# Designing a minibinder against ribosomal protein bL25

The target, bacterial large ribosomal subunit protein bL25: MADNTQLTAQARDRAGKGVARALRREGRVPAVVYGDKKSPDLISLSHNEVTKLWNRGTFMSSLLDLEVDGKTQRVIPRDVQLDPVKDFVTHVDFLRLGKGAKIAVEVHVNFVNDEESPGIKRGGILNIVRHDVELNCPAESIPESIEVDLTGTDIGDSIHISAVKLPDGVTPAITDRDFTIATIAAPAALVSDEQAAEEGDGEEGEAAAEGEGEGSGDSEG

The starting binder, 65 residues long: SEELARRVIREVEREEGERLTEDDRREVIRRVARNAQYFNPEYLEMYIRIIAEVVMDEMRERRHQ

Here is the predicted structure of the unmutated complex.
């Protein structure tokens, strides 16, 4: 659909101590624009406009027209920093997009056709290994989600990225491994005698799921 | 490169009068590495500085609550 989302920004000289606080008092959010082999631009954005876009939940996959000093450029949000207490946007990275550009984005996984799964019908439990998958997407057609078809899956099966149909032009960022998206596990009643041996081994794809980029590793200062 | 990031982090710490924790230094390096491909060498140092300042502010906010 047509994406008419536009943000107006103000250029600024540089980041510095106290500058971000001053901008936030004026209702602005500091940001940086980079990519397309051009020099980075330092800008500020309206806090209210950014917050509205962020609260829609699709900000990170939205193509935006960013206006600075009367000139517009196409960008996509690359990184967003949030206040950990108040949950509002404190800093944004934008990536400039040329024509035909591809970017790596985390895309949410939706599971469909569970009623077509013999395993689920028999009381199997969908064990989701990855709720999001990193995909290389054309900037013009970033999907909000991808669908994983559960048709024909049975208890003990693993669903790998190779079994997922991706939109045209979209490829997994990881191509050297056929990593696991989800498994169909036996229900708890079936394993009530425990130590029934965990025969399902979704281990080979799990090692790369340690994506803790959440900044939660800071235990003390 | 990682060497460049560590050098720039030390410069920011000196300017701010406060050291990042080791975990926060690693966070700067991780965030920079994620996006480093979008910067030519002339501007990579500037980007590292921006990220280091952001992480420093996050560290200070956690302490302030």
């Amino acid at each position: 659909m047509a994406d008419n989302t536009q943000l107006t920004a103000q250029a600024r000289d540089r980041a510095g101590k106290g500058v971000a606080r001053a901008l936030r008092r004026e209702g602005r959010v500091p940001a940086v624009v980079y990519g397309d082999k051009k020099s980075p631009d330092l800008i500020s954005l309206s806090h209210n406009e950014v917050t509205k876009l962020w609260n829609r939940g699709t900000f990170m996959s939205s193509l935006l027209d960013l206006e600075v000093d009367g000139k517009t450029q196409r960008v996509i949000p690359r990184d967003v920093q949030l206040d950990p207490v108040k949950d509002f946007v404190t800093h944004v990275d934008f990536l400039r997009l040329g024509k035909g550009a591809k970017i790596a984005v985390e895309v949410h996984v939706n599971f469909v056709n569970d009623e077509e799964s013999p395993g689920i019908k028999r009381g199997g439990i969908l064990n989701i290994v990855r709720h999001d998958v990193e995909l290389n997407c054309p900037a013009e057609s970033i999907p909000e989600s991808i669908e994983v078809d559960l048709t024909g899956t049975d208890i003990g099966d693993s669903i790998h990225i190779s079994a997922v149909k991706l939109p045209d032009g979209v490829t997994p960022a990881i191509t050297d491994r056929d990593f696991t998206i989800a498994t169909i596990a036996a229900p708890a009643a079936l394993v009530s005698d425990e130590q029934a041996a965990e025969e399902g081994d979704g281990e080979e794809g799990e090692a790369a799921a340690e994506g803790e980029g959440e900044g939660s590793g800071d235990s003390e200062g | 490169s990682e060497e460049l990031a560590r050098r720039v982090i030390r410069e920011v710490e000196r300017e701010e009068g406060e050291r990042l924790t080791e975990d926060d230094r690693r966070e700067v390096i991780r965030r920079v590495a994620r996006n480093a491909q979008y910067f030519n060498p002339e501007y990579l140092e500037m980007y590292i500085r921006i990220i280091a300042e952001v992480v420093m502010d996050e560290m200070r906010e956690r302490r302030h609550q």

The site spans target strands that carry Tyr34, Arg78, Asp79, Gln81, His91 and Leu95. Around them lie loops bearing Lys17, Pro40 and Pro84, and a helix bearing Arg21 and Arg24. The binder meets this surface mainly with its second and third helices.

All structures and binding outcomes here are computational predictions, not experimental measurements. Each design is made from, and compared with, the best one so far, called the working design.

## 1. Y38G and Y43T

Problem: What happens when two binder tyrosines, in helices 2 and 3, become glycine and threonine?

Solution: Y38G with Y43T is strongly disfavored by the calculation. Tyr38 normally rests on the target's Tyr34 and Leu95, and Tyr43 on its Ser39 and Pro40. Without both rings the binder cannot be placed reliably, though this design cannot separate their contributions.

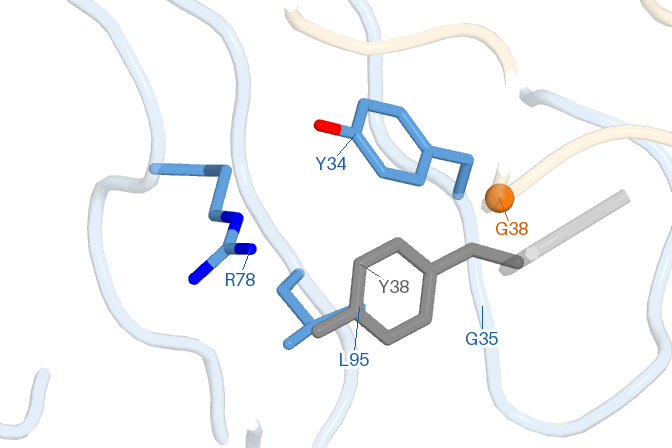
Y38G near target Tyr34 and Leu95, with the old side chain gray, the new one orange and target residues blue. These views use one predicted model apiece and draw its polar contacts as dashes; the text goes by what most predictions agree on, which may be fewer bonds.

## 2. Y38N

Problem: Can asparagine stand in for binder Tyr38?

Solution: The calculation strongly disfavors Y38N. No dependable binding arrangement emerges. A short, polar amide probably cannot cover target Tyr34 and Leu95 as the ring does.

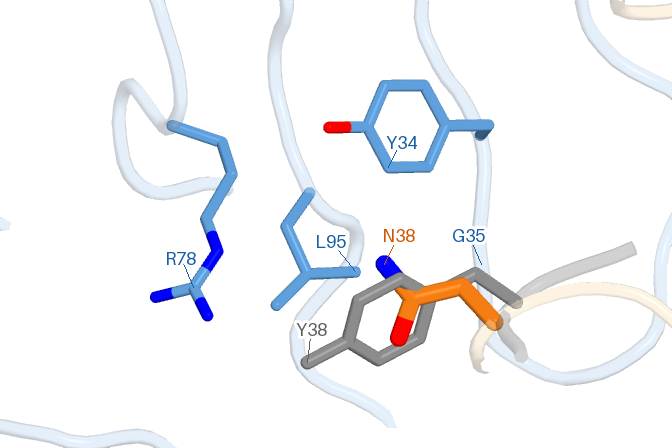
Y38N beside target Tyr34, Gly35, Arg78 and Leu95.

## 3. F39W

Problem: How does tryptophan fare at binder position 39, in the loop between helices 2 and 3?

Solution: F39W is heavily disfavored. Phe39 lies against target Tyr34 and Pro40, whereas the mutant's placement is uncertain. The double ring may be too bulky for that space.

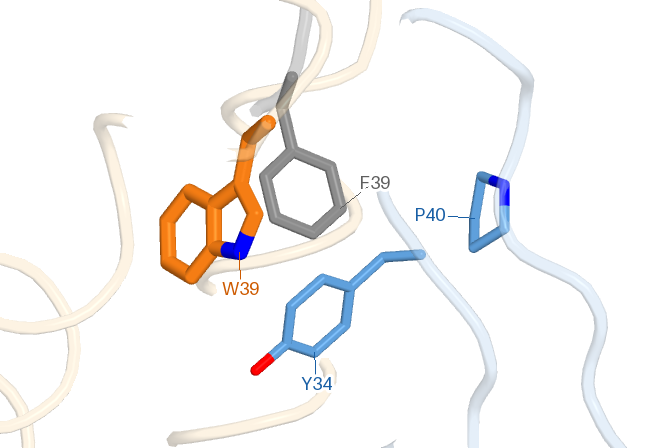
F39W beside target Tyr34 and Pro40.

## 4. Y43V

Problem: What does valine do in place of Tyr43 in the binder's third helix?

Solution: Y43V is disfavored by a wide margin. The tyrosine leans on target Ser39 and Pro40, and with valine the complex is no longer confidently modelled. A short, branched side chain may not reach that loop.

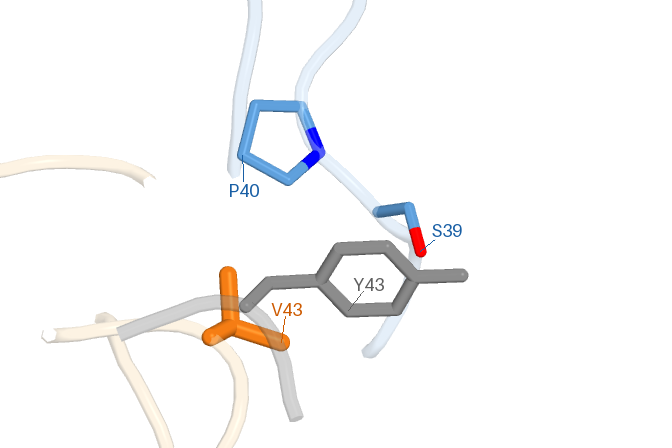
Y43V beside target Ser39 and Pro40.

## 5. E16V

Problem: What follows when Glu16, in the binder's first helix, becomes valine?

Solution: E16V is disfavored by the calculation. Glu16 forms a salt bridge with target Lys17, which valine cannot do. Losing this charge pair may be why the mutant finds no clear position on the target.

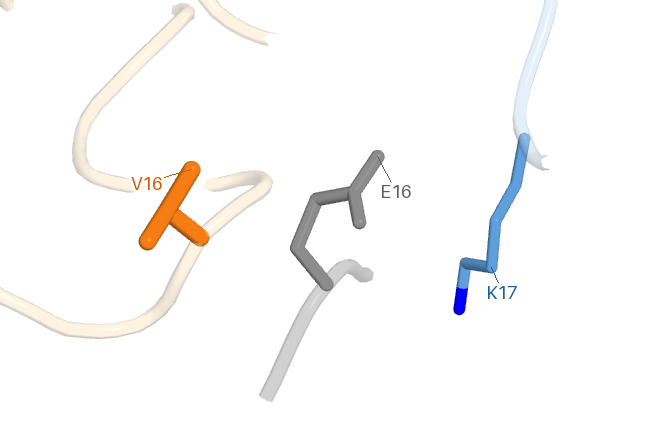
E16V beside target Lys17.

## 6. R34K and E58I

Problem: How does the binder respond to lysine at 34 in helix 2 and isoleucine at 58 in helix 3?

Solution: The calculation disfavors R34K with E58I. Arg34 pairs with target Asp79 while sitting near the like charge of target Arg78, and Glu58 only grazes target Gln81. The mutant complex is too uncertain to show new contacts, and neither mutation can be singled out.

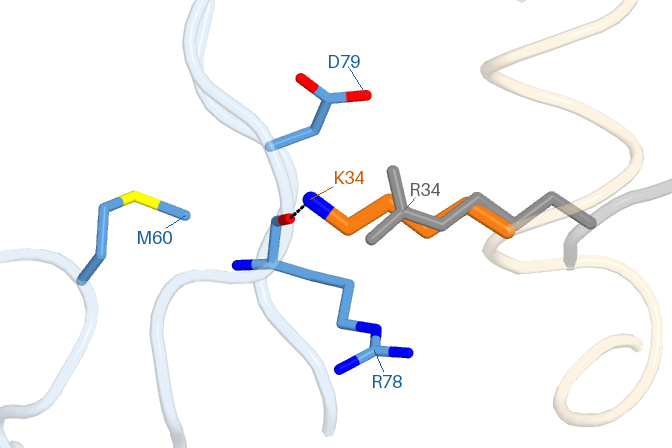
R34K beside target Met60, Arg78 and Asp79.

## 7. Y38Q

Problem: Does glutamine suit binder position 38?

Solution: Y38Q is disfavored, though less severely than Y38N. Again there is no trustworthy model of the complex. Being longer than asparagine, glutamine may replace a little more of the ring's packing against target Tyr34 and Leu95.

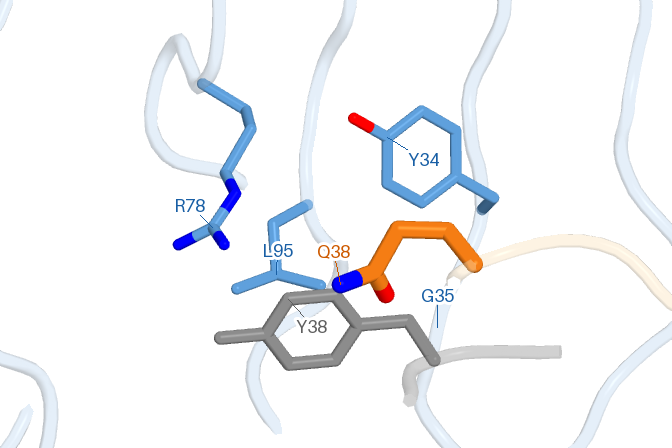
Y38Q beside target Tyr34, Gly35, Arg78 and Leu95.

## 8. F39M and P41D

Problem: What comes of methionine at binder loop position 39, with aspartate at 41 near the start of helix 3?

Solution: F39M with P41D is favored by the calculation and becomes the working design. Met39 keeps the contact with target Tyr34 but gives up target Pro40, while position 41 has no lasting target contact before or after. Elsewhere, binder Ile50 gains packing against target Leu42, and binder Asn35 loses a hydrogen bond to target Asp79. Flexible methionine may let the helix settle differently, or aspartate may suit the helix's amino end, so the credit belongs to the pair.

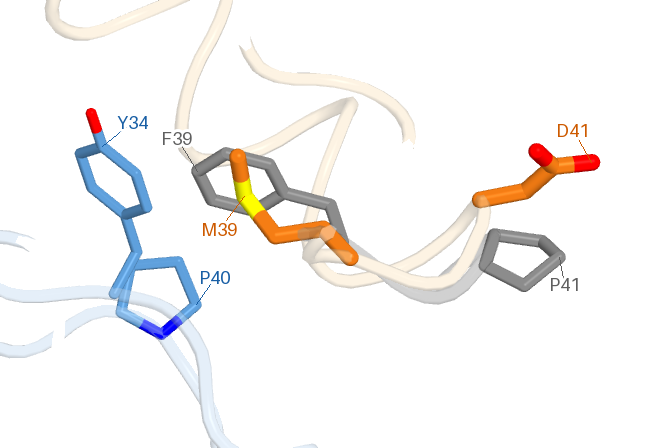
F39M and P41D, shown with target Tyr34 and Pro40.

## 9. E58R

Problem: What does reversing the charge at binder position 58 do?

Solution: E58R is strongly favored and is carried forward. Glu58 only skims target Gln81, Leu82, Pro84 and Thr90, whereas Arg58 packs against Gln81. Binder Arg34 also gains a backbone hydrogen bond to target Arg78. Arginine's reach probably helps, and a positive charge may sit more comfortably near target Asp83.

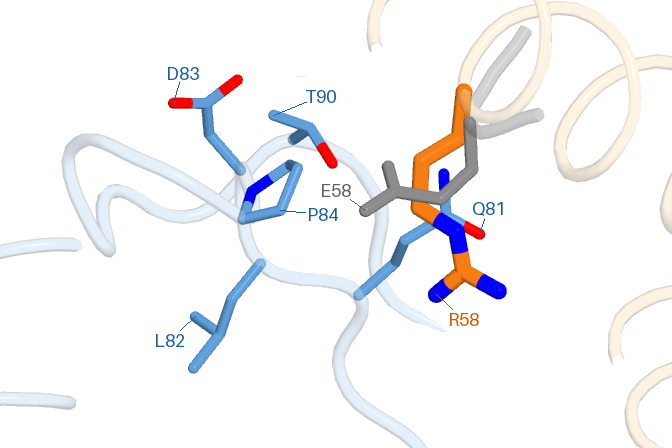
E58R beside target Gln81, Leu82, Asp83, Pro84 and Thr90.

## 10. I51V

Problem: What is the effect of trimming one carbon from Ile51 in the binder's third helix?

Solution: The calculation strongly disfavors I51V. Ile51 just brushes target His91 and Asp93, and valine makes no consistent contact. Binder Asn35 regains its bond to target Asp79, but the salt bridges from binder Arg30 and Glu61 to target Asp79 and Arg21 disappear, as does binder Arg34's backbone bond. The local contacts hardly explain so large an effect; isoleucine may help hold the helices in position.

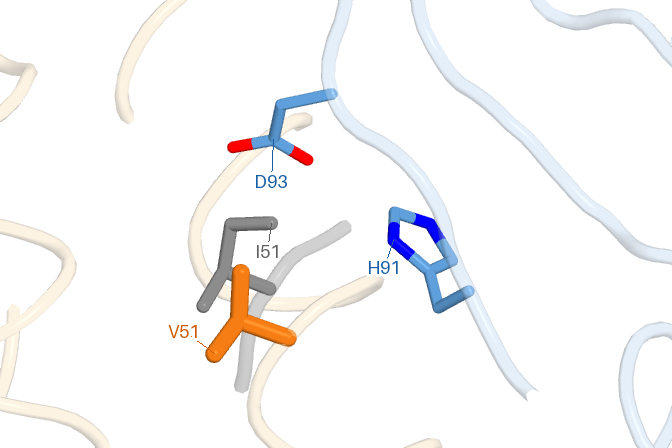
I51V beside target His91 and Asp93.

## 11. V54A

Problem: What is the effect of shrinking binder Val54, one turn further along, to alanine?

Solution: V54A is favored and joins the working design. Alanine retains valine's packing against target His91 and adds a backbone hydrogen bond to target Gln81. Binder Arg58 now also bonds to the backbone of target Leu82. The smaller side chain plausibly lets the helix approach more closely.

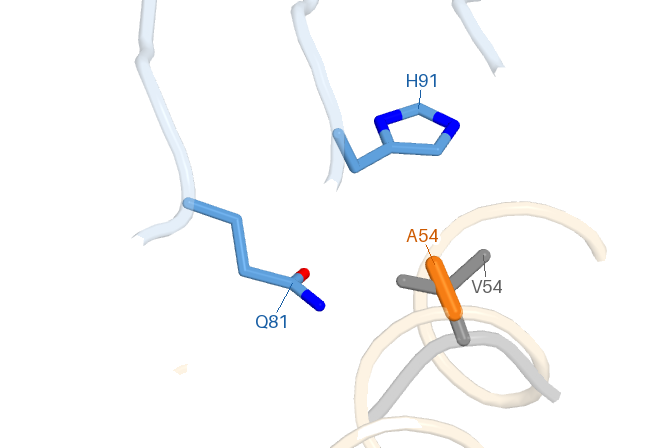
V54A beside target Gln81 and His91.

## 12. Y38V and M46F

Problem: How does the binder fare with valine at 38 and phenylalanine at 46?

Solution: Together, Y38V and M46F are strongly disfavored. Tyr38 by now lies against target Leu95 and Ile103 and hydrogen-bonds to the backbone of target Ala104, while Met46, in helix 3, covers target Pro40. The mutant has no reliable placement. Losing the tyrosine is a likely cause given earlier designs, but Phe46 may contribute.

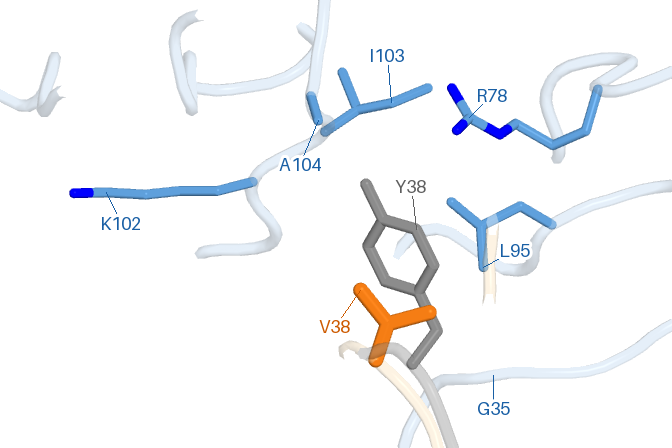
Y38V, laid onto the earlier design's pose, near target Leu95, Ile103 and Ala104.

## 13. E15N and R58K

Problem: What changes with asparagine at binder position 15, in helix 1, and lysine at 58?

Solution: E15N with R58K is neither favored nor disfavored, so the working design stands. Asn15 lacks Glu15's backbone hydrogen bond to target Lys17. Lys58 keeps arginine's packing against target Gln81 and Pro84 but not its bond to target Leu82, suggesting that length and positive charge matter more than that bond.

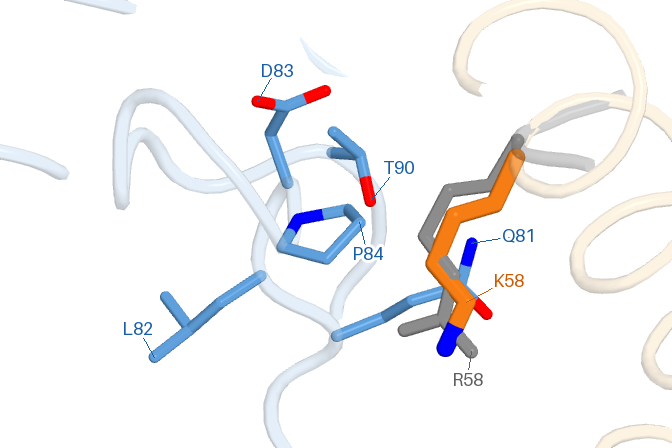
R58K beside target Gln81, Leu82, Asp83 and Pro84.

## 14. E15K

Problem: How does a positive charge fare at binder position 15?

Solution: The calculation is indifferent to E15K, which is not kept. The backbone bond to target Lys17 goes, and a salt bridge appears between binder Glu53 and target Arg14. These changes may offset each other, or both may be minor.

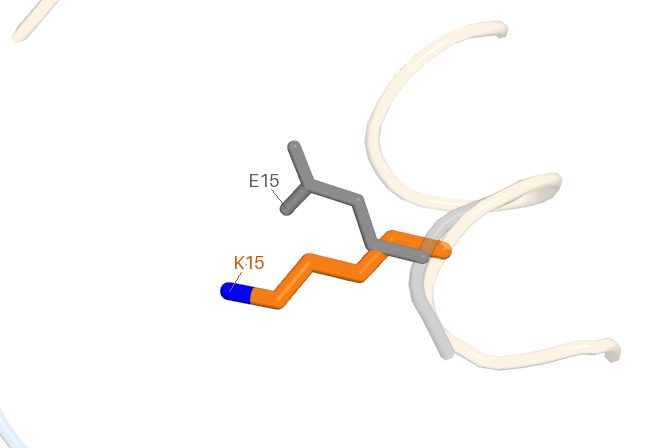
E15K, with no target residue near enough to draw.

## 15. R34M

Problem: Can uncharged methionine replace binder Arg34?

Solution: R34M comes out about level and is not adopted. Methionine keeps the backbone hydrogen bond to target Arg78, while shedding both a side-chain bond to that residue and the repulsion between the two arginines. Binder Glu27 also comes near the like charge of target Asp79. Gains and losses may roughly cancel.

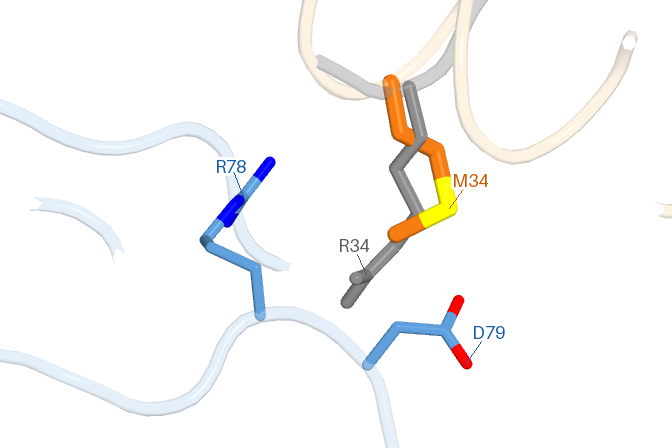
R34M beside target Arg78 and Asp79.

## 16. E15D

Problem: What about a shorter acid at binder position 15?

Solution: E15D makes no appreciable difference to the calculation, and Glu15 stays. Aspartate also loses the backbone bond to target Lys17, which suggests that this contact contributes little.

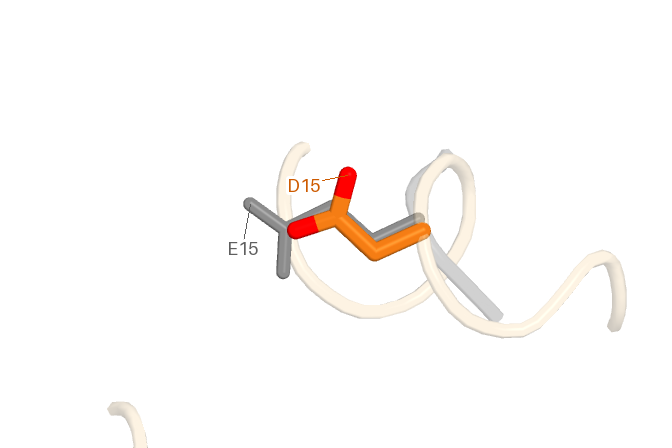
E15D, with no target residue near enough to draw.

## 17. Y43E and R62L

Problem: What do glutamate at 43 and leucine at 62 do at opposite ends of the binder's third helix?

Solution: Y43E with R62L is about even with the working design and is not retained. Glu43 keeps tyrosine's contacts with target Lys38 and Pro40 but loses Ser39. Leu62 touches target Pro84, as arginine does, and adds Val85. Glutamate may reach the loop where valine cannot, although Leu62 or the mutations adopted since could mask a cost.

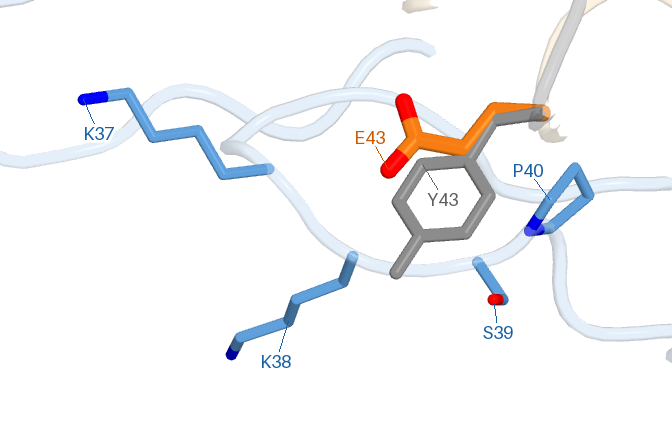
Y43E beside target Lys37, Lys38, Ser39 and Pro40.

## 18. V55M and R58P

Problem: How does the binder's third helix take methionine at 55 and proline at 58?

Solution: V55M with R58P is strongly disfavored by the calculation. Position 55 only grazes target Gln81 either way. Pro58 loses arginine's contacts with target Gln81, Leu82 and Pro84, and scarcely reaches target Arg24. Binder Arg31 loses its bond to target Gln81, and binder Glu61 its salt bridges to target Arg21 and Arg24. Proline, which disrupts helices, is the likelier cause, but it is not tested alone.

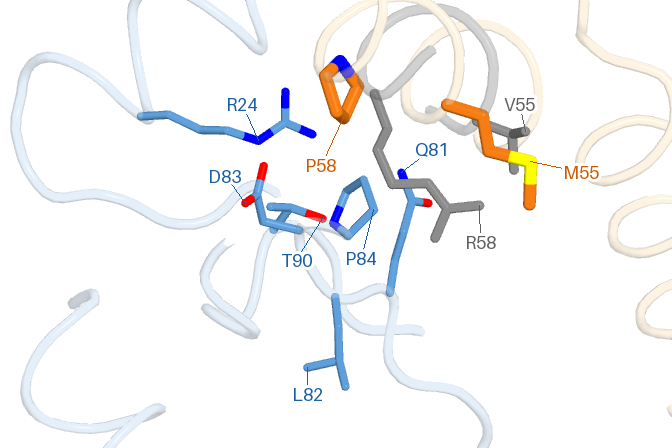
R58P and V55M, shown with target Arg24, Gln81, Leu82 and Pro84.

## What this target wants from a binder

The best design carries F39M, P41D, V54A and E58R, and the calculation strongly favors it over the start.

Its sequence: SEELARRVIREVEREEGERLTEDDRREVIRRVARNAQYMNDEYLEMYIRIIAEAVMDRMRERRHQ

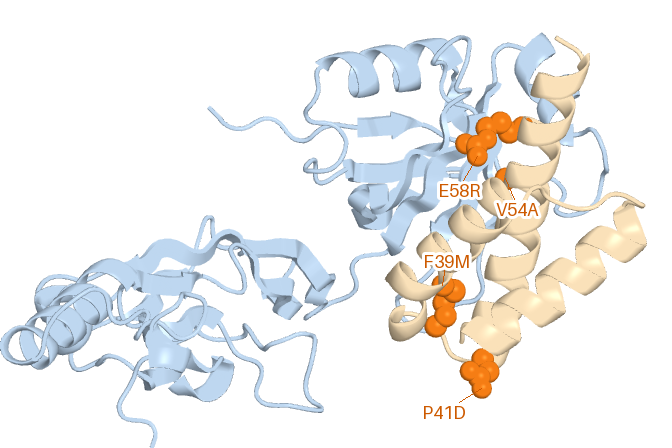
The whole final complex, with the target pale blue, the binder pale orange and side chains that differ from the start as orange spheres.

The predictions favor broad packing around the target's Tyr34, Pro40 and Leu95. Binder position 38 prefers tyrosine to every replacement tried, and 39 suits methionine, tested alongside Asp41. Position 43 appears to need enough reach to meet the target loop. Binder Asn35, Met46, Tyr47 and Ile50 complete this patch in the model, though none is mutated alone.

Near target Gln81 and His91, the predictions favor isoleucine at binder position 51, a small alanine at 54 and a long, positive side chain at 58. Complementary charges surround the packing: binder Glu16 faces target Lys17, binder Glu61 faces target Arg21 and Arg24, and binder Arg30 and Arg31 pair with target Asp79 and Asp93. Binder position 15 tolerates varied polar residues, and 34 accepts methionine.

The binder changes predicted to weaken binding are removal of the ring at 38, tryptophan at 39, valine at 16, 43 or 51, and probably proline at 58.